Antibody side chains at the tail of ThiS

A lone phenylalanine, flanked by an arginine and a valine just ahead of a glycine tail, marked the binding site on the bacterial thiamine biosynthesis protein ThiS. Every structure and binding effect described here was computed rather than measured.

Target sequence: MQITVNGEKREVRPGTTVAGLLKELGIDYRYMALERNRIIVPKQEYEKVVLQEGDEIEVVRFVGGG

Starting antibody Fv: VH: QVQLVQSGAEVKKPGSSVKVSCKASGGSGRILAANWVRQAPGQGLEWMGGIILIYDTVNYAQKFQGRVTITADKSTSTAYMELSSLRSEDTAVYYCARQFKGGLPLDDIELVWGQGTTVTVSS VL: QSVLTQPPSASGTPGQRVTISCSGSSSNIGSEYVNWYQQLPGTAPKLLIYDDNKRYSGVPDRFSGSKSGTSASLAISGLQSEDEADYYCAAWDDSLNSEVFGGGIKLTVL

Modelled complex:
């Protein structure tokens, strides 16, 4: 199935979670935020939220605290 | 290319307040965060606080808690820092540092500093 | 007193390798990423290294960062005259809920 990550198309397996996507991308969970379809996904939900066809994912990485 | 322009130098009396602005212009990235860091003459960098715009979260260094207010106006791409009850030891250069969403790969970072705003507190 | 400890100065000659240290605690360097900033005289600071060891865009590969326990290091190989600057380490501190800086180290190139 096809999703968009930071404006670029990407193929993922049906059933892939937000956590699974971040693992495939090699992304460290610290100092980041993720939006799915312009809605923040809390980090405690990453293992529970299953991606759907046409989802728009924005991954944001911070430098410094927060 | 993103540029940060801070408001001009200010001379203030003890007990007054100062509000420094930091306007972003140019660039194509989403603004993620703004941090305020000051530097007294001949001294090092001191973090005052910051705002994470996507979370609408503001943190203040304990030293400034109760005297500093950090805000942002998305419609004008401007961040603000207001420091009240000014003292002579608040004489410093005040910097904003703003982070923008970088390009790909996903861990690209775009972090830009303003030119600094000199605030002099004297009687 | 800065929360992170740096020596006040360091020096080297062109072509040498110098190492700049930064000492913290378990509430900052021991648990959080370290960033390094370069400040040339009369200018705003610039991000040099982020996430302990990643070079910011445009930073030469002769700059490298590392971390062990509660201490971090910035190494500069092939030292050049334009490397003469103040260098600051920084990290988030979980107990203070704040970004903390080292006191800065003045690097002189002789």
């Amino acid at each position: 199935m096809q999703i968009t990550v930071n404006g670029e198309k990407r193929e993922v397996r049906p059933g892939t979670t937000v956590a699974g996507l971040l693992k495939e991308l090699g992304i460290d969970y610290r100092y980041m935020a993720l939006e799915r379809n312009r809605i923040i996904v809390p980090k405690q939900e990453y293992e529970k939220v299953v991606l759907q066809e046409g989802d728009e994912i924005e991954v944001v990485r911070f430098v410094g605290g927060g | 290319q993103v540029q940060l322009v801070q408001s001009g130098a200010e001379v203030k009396k003890p007990g007054s307040s100062v509000k420094v602005s930091c306007k972003a212009s140019g660039g194509s990235g989403r603004i993620l965060a703004a941090n305020w860091v000051r530097q007294a003459p001949g001294q090092g960098l001191e973090w005052m606080g910051g705002i994470i715009l996507i979370y609408d979260t503001v943190n203040y260094a304990q030293k400034f808690q109760g005297r500093v207010t950090i805000t942002a106006d998305k419609s004008t791409s401007t961040a603000y820092m207001e420091l009240s009850s000014l003292r002579s030891e608040d004489t410093a250069v005040y910097y904003c540092a703003r982070q923008f969403k970088g390009g790909l790969p996903l861990d690209d970072i775009e972090l830009v500093w303003g030119q600094g705003t000199t605030v002099t507190v004297s009687s | 007193q800065s929360v992170l400890t740096q020596p006040p100065s360091a020096s080297g000659t062109p072509g040498q390798r110098v190492t700049i240290s930064c000492s913290g605690s378990s509430s900052n360097i021991g648990s959080e990423y370290v960033n390094w900033y370069q400040q040339l005289p009369g200018t705003a600071p610039k991000l040099l290294i982020y996430d302990d060891n990643k070079r910011y865009s445009g930073v030469p590969d002769r700059f490298s960062g590392s971390k062990s326990g509660t201490s971090a290091s910035l190494a500069i190989s092939g030292l050049q005259s334009e490397d003469e600057a103040d260098y600051y380490c920084a990290a988030w501190d979980d107990s203070l809920n704040s970004e903390v800086f080292g006191g800065g180290i003045k690097l002189t190139v002789l």

Antibody residues carry the prefix VH or VL, and unprefixed residues belong to the target. Numbering is sequential along each chain. Each mutant was made from, and compared with, the best design so far, called the incumbent.

VL W92H left computed binding about the same. The CDR-L3 tryptophan had rested against G65 and G66, whereas the smaller histidine reached only G65, at no evident cost. As with every tie, the incumbent stayed.

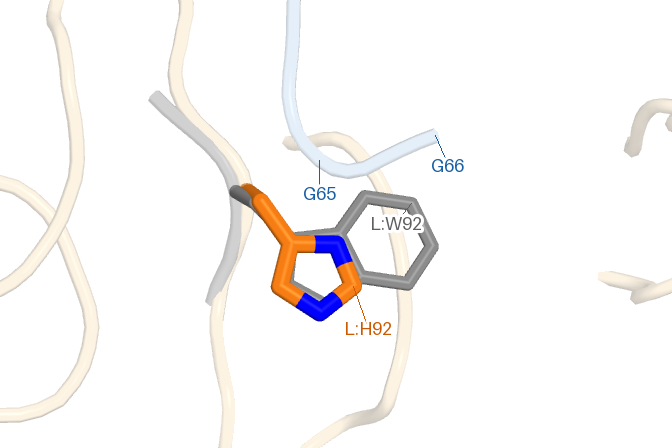
VL W92H beside G65 and G66, with the old side chain gray, the new one orange and target residues blue. Each close-up shows one of several predicted models, with close polar atoms joined by dashes; some don't hold up in repeat predictions, and the text doesn't count them.

A mutant combining VH Q99Y, VL Y33T and VL D51Y was predicted to bind more weakly. VH Q99 had hydrogen-bonded to the backbone of R61 and V63, VL Y33 had held Y31, and VL D51 had formed a salt bridge with R61. The mutant could not be placed reliably, so its contacts remained unknown.

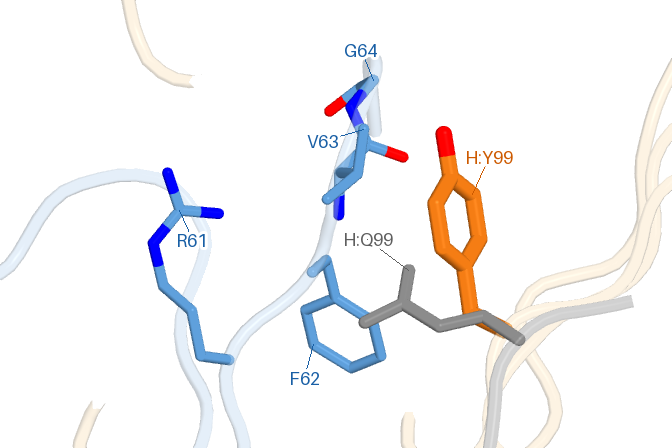
VH Q99Y near R61 to G64, with the mutant laid onto the incumbent's pose.

VH K101A, VL S31Y and VL E99S together made little difference to the calculation. The serine lost the glutamate's hydrogen bond to the G65 backbone, while the tyrosine's backbone bonded to R30, perhaps in compensation. VH K101 had had no steady contact to lose.

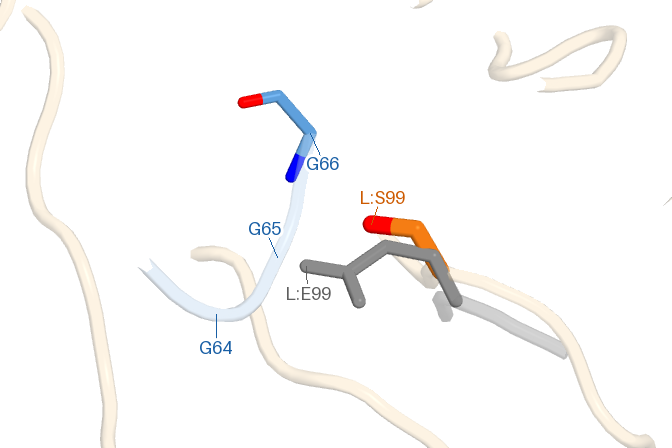
VL E99S beside G64, G65 and G66.

With VH I52K, the modelled interaction got stronger, and this mutant became the incumbent. The CDR-H2 lysine lay against F62, as isoleucine had, and added hydrogen bonds to the backbone of G65 and G66, although VH L32 lost its F62 contact. Lysine probably suited the spot because its hydrocarbon stem could cover the ring while its amine reached the tail's exposed oxygens.

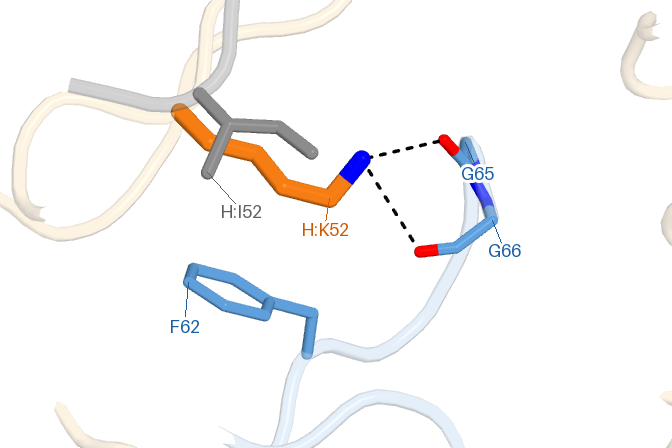
VH I52K with F62, G65 and G66.

The calculation was indifferent to VH L32V with VL N35Y and VL Y50R. Valine touched F62 as well as V60, and the new tyrosine hydrogen-bonded to R61 and leaned on V63. The arginine, however, traded packing on V63 for a positive charge near R61, a repulsion that may have cancelled those gains.

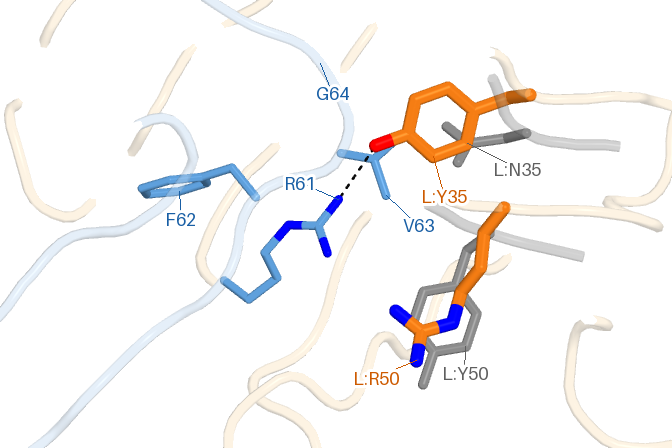
VL N35Y and VL Y50R around R61 to G64.

VH Q99E alone left predicted binding essentially level. This CDR-H3 residue stayed against F62, while its hydrogen bonds moved from the backbone of R61 and V63 to that of V63 and G64. A charged glutamate cannot donate hydrogen bonds as glutamine does, which could explain the shift.

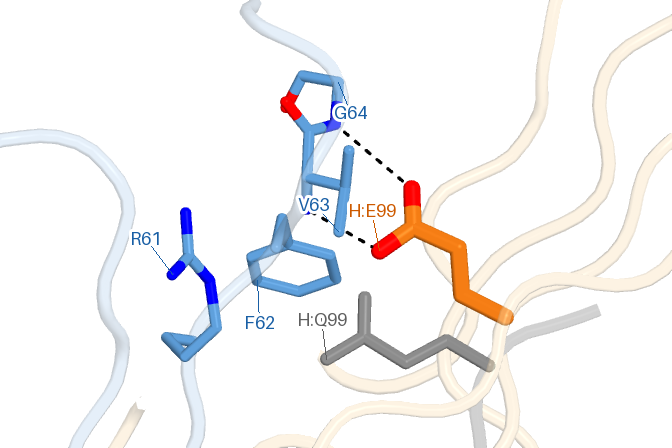
VH Q99E along R61, F62, V63 and G64.

Computed binding went down sharply with VH R30Y, VL Y33I and VL N35P. The first change removed a salt bridge to E35. The second kept packing on Y31 but gave up hydrogen bonds to D28, R30 and Y31. Proline touched V63, yet may have strained its own strand. The blame could not be divided among them.

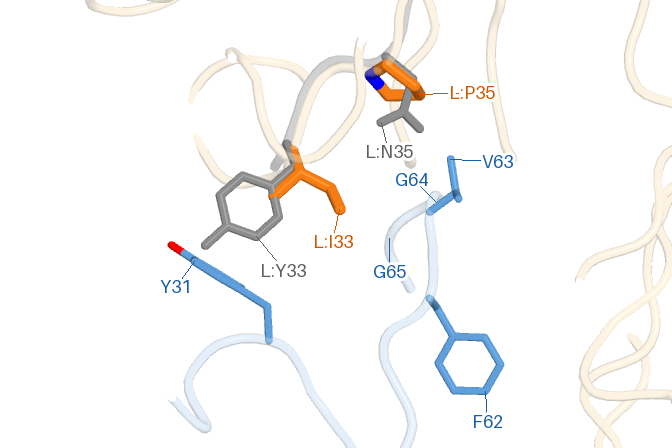
VL Y33I and VL N35P near Y31 and F62 to G65, with the incumbent laid onto the mutant's pose.

The mutant carrying VH K52I, VH Q99E and VH P105S was disfavored by the calculation. Isoleucine touched F62 and G66 but could not hydrogen-bond to the tail, and serine lost only glancing contacts with V5 and N6. Since VH Q99E had been neutral alone, losing the lysine was the likeliest cause.

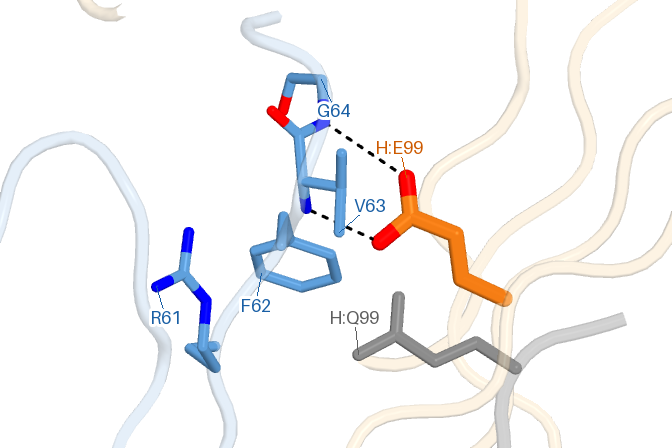
VH Q99E in this triple mutant, beside R61 to G64.

After VH Y55I, VH L106Y and VL D51E, the modelled interaction was much as before. Isoleucine kept the contact with I40 but lost A33 and the hydrogen bond to the M32 backbone. The new tyrosine reached N6, and glutamate preserved the salt bridge to R61, suggesting that either acid could serve there.

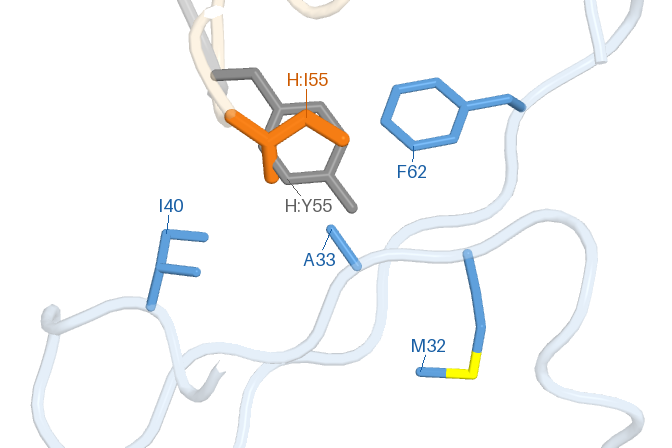
VH Y55I among M32, A33, I40 and F62.

VH Y55H, VH L104D and VH P105M produced a computed tie. Histidine covered A33 and I40 without the tyrosine's bond to M32. Aspartate exchanged leucine's packing on I27 for a backbone hydrogen bond to N6, and methionine found no steady partner. The M32 bond again looked dispensable.

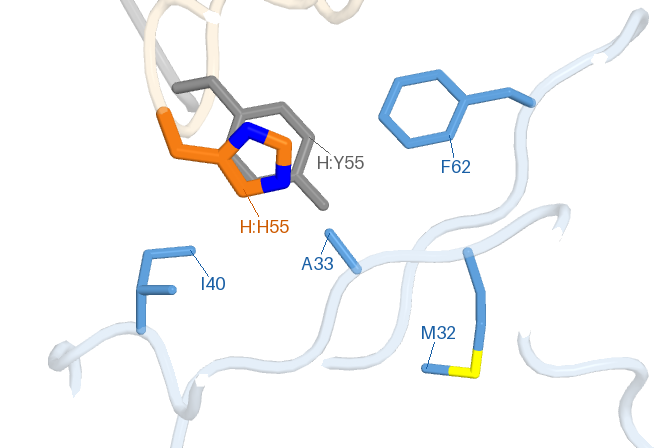
VH Y55H facing M32, A33, I40 and F62.

The modelled interaction got weaker with VH K52S, VH P105Y and VL Y50I. The short serine only grazed F62 and lost the bonds to the tail, isoleucine gave up most of the packing on V63, and the new tyrosine merely brushed N6. This fitted a role for the lysine without isolating it.

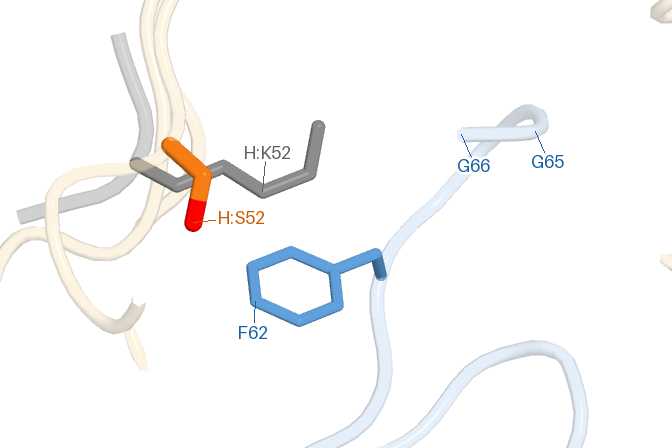
VH K52S beside F62, G65 and G66.

Pairing VH Q99E with VL E99S sent computed binding down. The new glutamate shifted its bonds as before, serine let go of G65, and VL Y33 lost its backbone bond to Y31. Each change had appeared in a neutral mutant, so disturbing both holds on the target's end may have cost more than disturbing one.

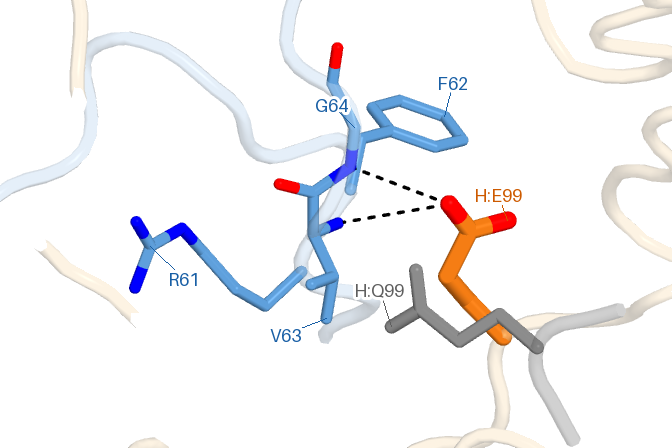
VH Q99E in this double mutant, with R61 to G64.

VH I54V with VH P105S hardly moved the prediction. Valine, one carbon smaller, lost E35 but still covered A33, I40 and F62, apparently enough for this greasy patch. Serine made no lasting contact, while nearby VH L106 settled against V59 and V60.

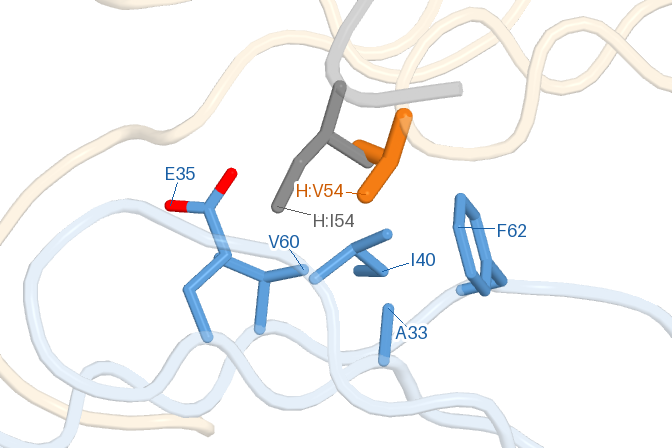
VH I54V with A33, E35, I40, V60 and F62.

The mutant with VH Y55E, VH P105S and VH I109W was predicted to bind more tightly, and all three changes were carried forward. Where isoleucine had touched only V63, the CDR-H3 tryptophan spanned R61 and V63. Glutamate kept A33 but lost M32 and I40, and serine had no steady partner. Elsewhere, VH K101 and VH L106 gained packing on V60, while VH K52 lost its bond to G65. A broad indole suits both arginine and valine, making tryptophan a plausible contributor, but it was never tested alone.

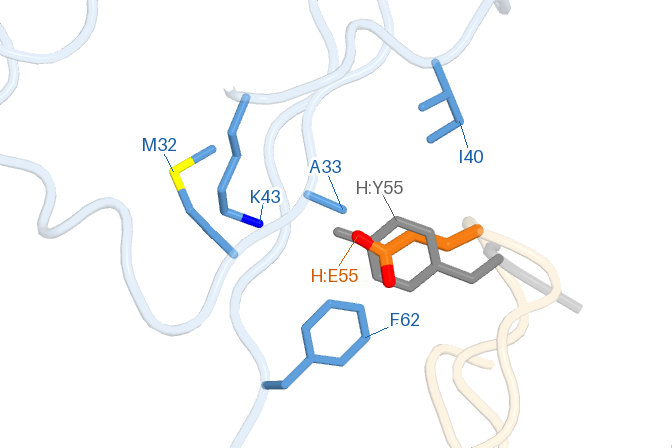
VH Y55E near M32, A33, I40, K43 and F62.

VH G102T with VH S105P was favored by the calculation and became the incumbent. Threonine, like the glycine before it, made no steady contact, and the restored proline only skimmed N6. The contacts did not explain the gain, though a stiffer CDR-H3 was one possibility.

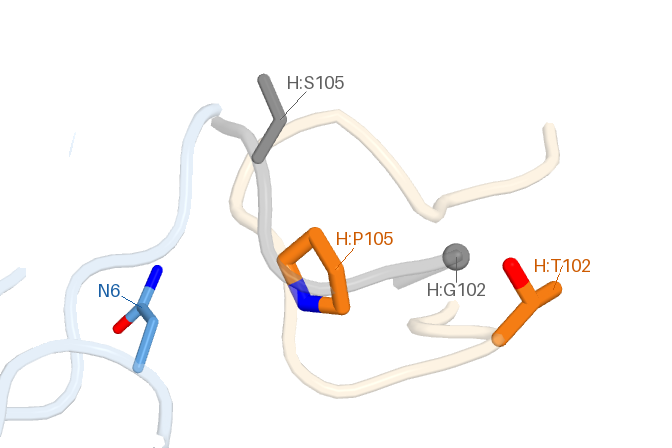
VH S105P and VH G102T, shown with N6.

With VH I31D, VL S31W and VL W92T, computed binding went up, and the incumbent took on all three. The new CDR-L1 tryptophan kept serine's backbone bond to R30 and added packing against it. Threonine, which carries a hydroxyl, hydrogen-bonded to the G65 backbone and still touched G66, as VH W47 now did too. Neither side chain at VH position 31 engaged the target steadily, so the VL changes offered the more direct, though unproven, explanation.

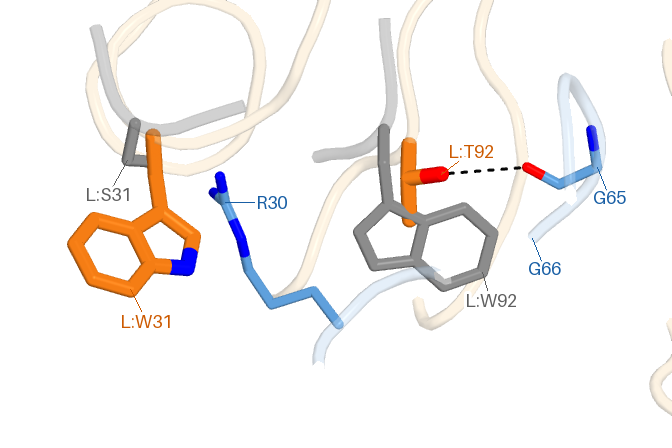
VL W92T and VL S31W with R30, G65 and G66.

VH Q99F with VL N35V was predicted to bind far more weakly. Phenylalanine lay against R61, F62 and V63 but could not replace glutamine's hydrogen bonds to the backbone. Valine, like the asparagine it replaced, made only faint contact, and VL T92 and VH W47 lost holds on the tail. Both mutants with an aromatic ring at VH position 99 fared poorly, suggesting a need for a polar group, although neither isolated that change.

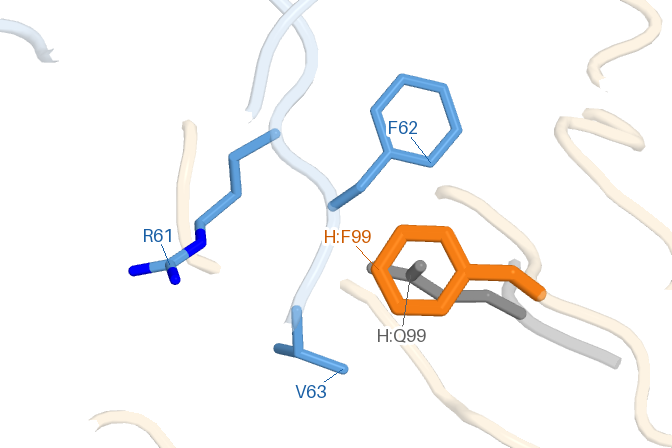
VH Q99F against R61, F62 and V63.

The calculation disfavored VH L32W, VH L104K and VH L111M in combination. Tryptophan reached R61 as well as V60, lysine swapped a backbone bond to N6 for packing on G7 and E8, and methionine closed in on V63. Meanwhile VH K101 and VH L106 both lost V60, perhaps crowded out by the larger ring.

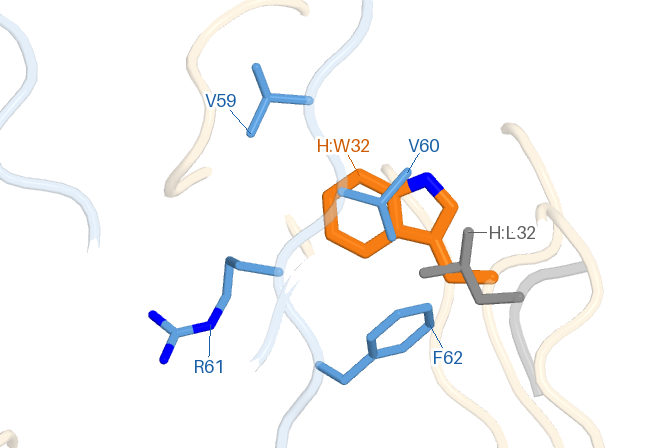
VH L32W beside V59, V60, R61 and F62.

The best design overall carried VH I31D, VH I52K, VH Y55E, VH G102T, VH I109W, VL S31W and VL W92T. It was predicted to bind far more tightly than the start, with a confidently modelled interface.

Final sequence: VH: QVQLVQSGAEVKKPGSSVKVSCKASGGSGRDLAANWVRQAPGQGLEWMGGIKLIEDTVNYAQKFQGRVTITADKSTSTAYMELSSLRSEDTAVYYCARQFKTGLPLDDWELVWGQGTTVTVSS VL: QSVLTQPPSASGTPGQRVTISCSGSSSNIGWEYVNWYQQLPGTAPKLLIYDDNKRYSGVPDRFSGSKSGTSASLAISGLQSEDEADYYCAATDDSLNSEVFGGGIKLTVL

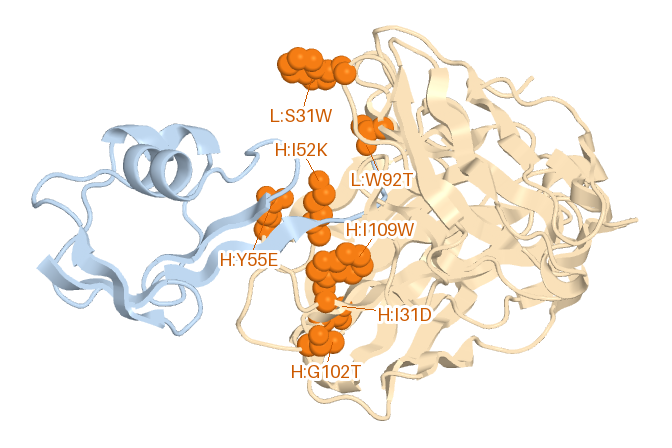
The whole final complex, with the target pale blue, the antibody pale orange and side chains that differ from the start as orange spheres.

The predictions favored a binder that covered the side chains from V60 to V63 while offering polar partners to the backbone there and along the glycine tail. That meant glutamine or, less dependably, glutamate at VH position 99, and the polar VL T92 and VL E99 at G65. VH K52 was the only change favored on its own, although in the final model it retained just its packing on F62. Hydrophobic cover came from VH L32, VH I54, VH L106, VH W109 and VL Y50, with the aromatic VL W31 and VL Y33 against R30 and Y31.

Around this core, the favored design paired opposite charges: VH R30 with E35 and E58, VH E55 with K43, and VL D51 with R61. Mostly on the evidence of combined changes, the predictions argued against an aromatic ring at VH position 99, a shorter side chain at VH position 52, extra bulk beside V60, and stripping several polar contacts at once.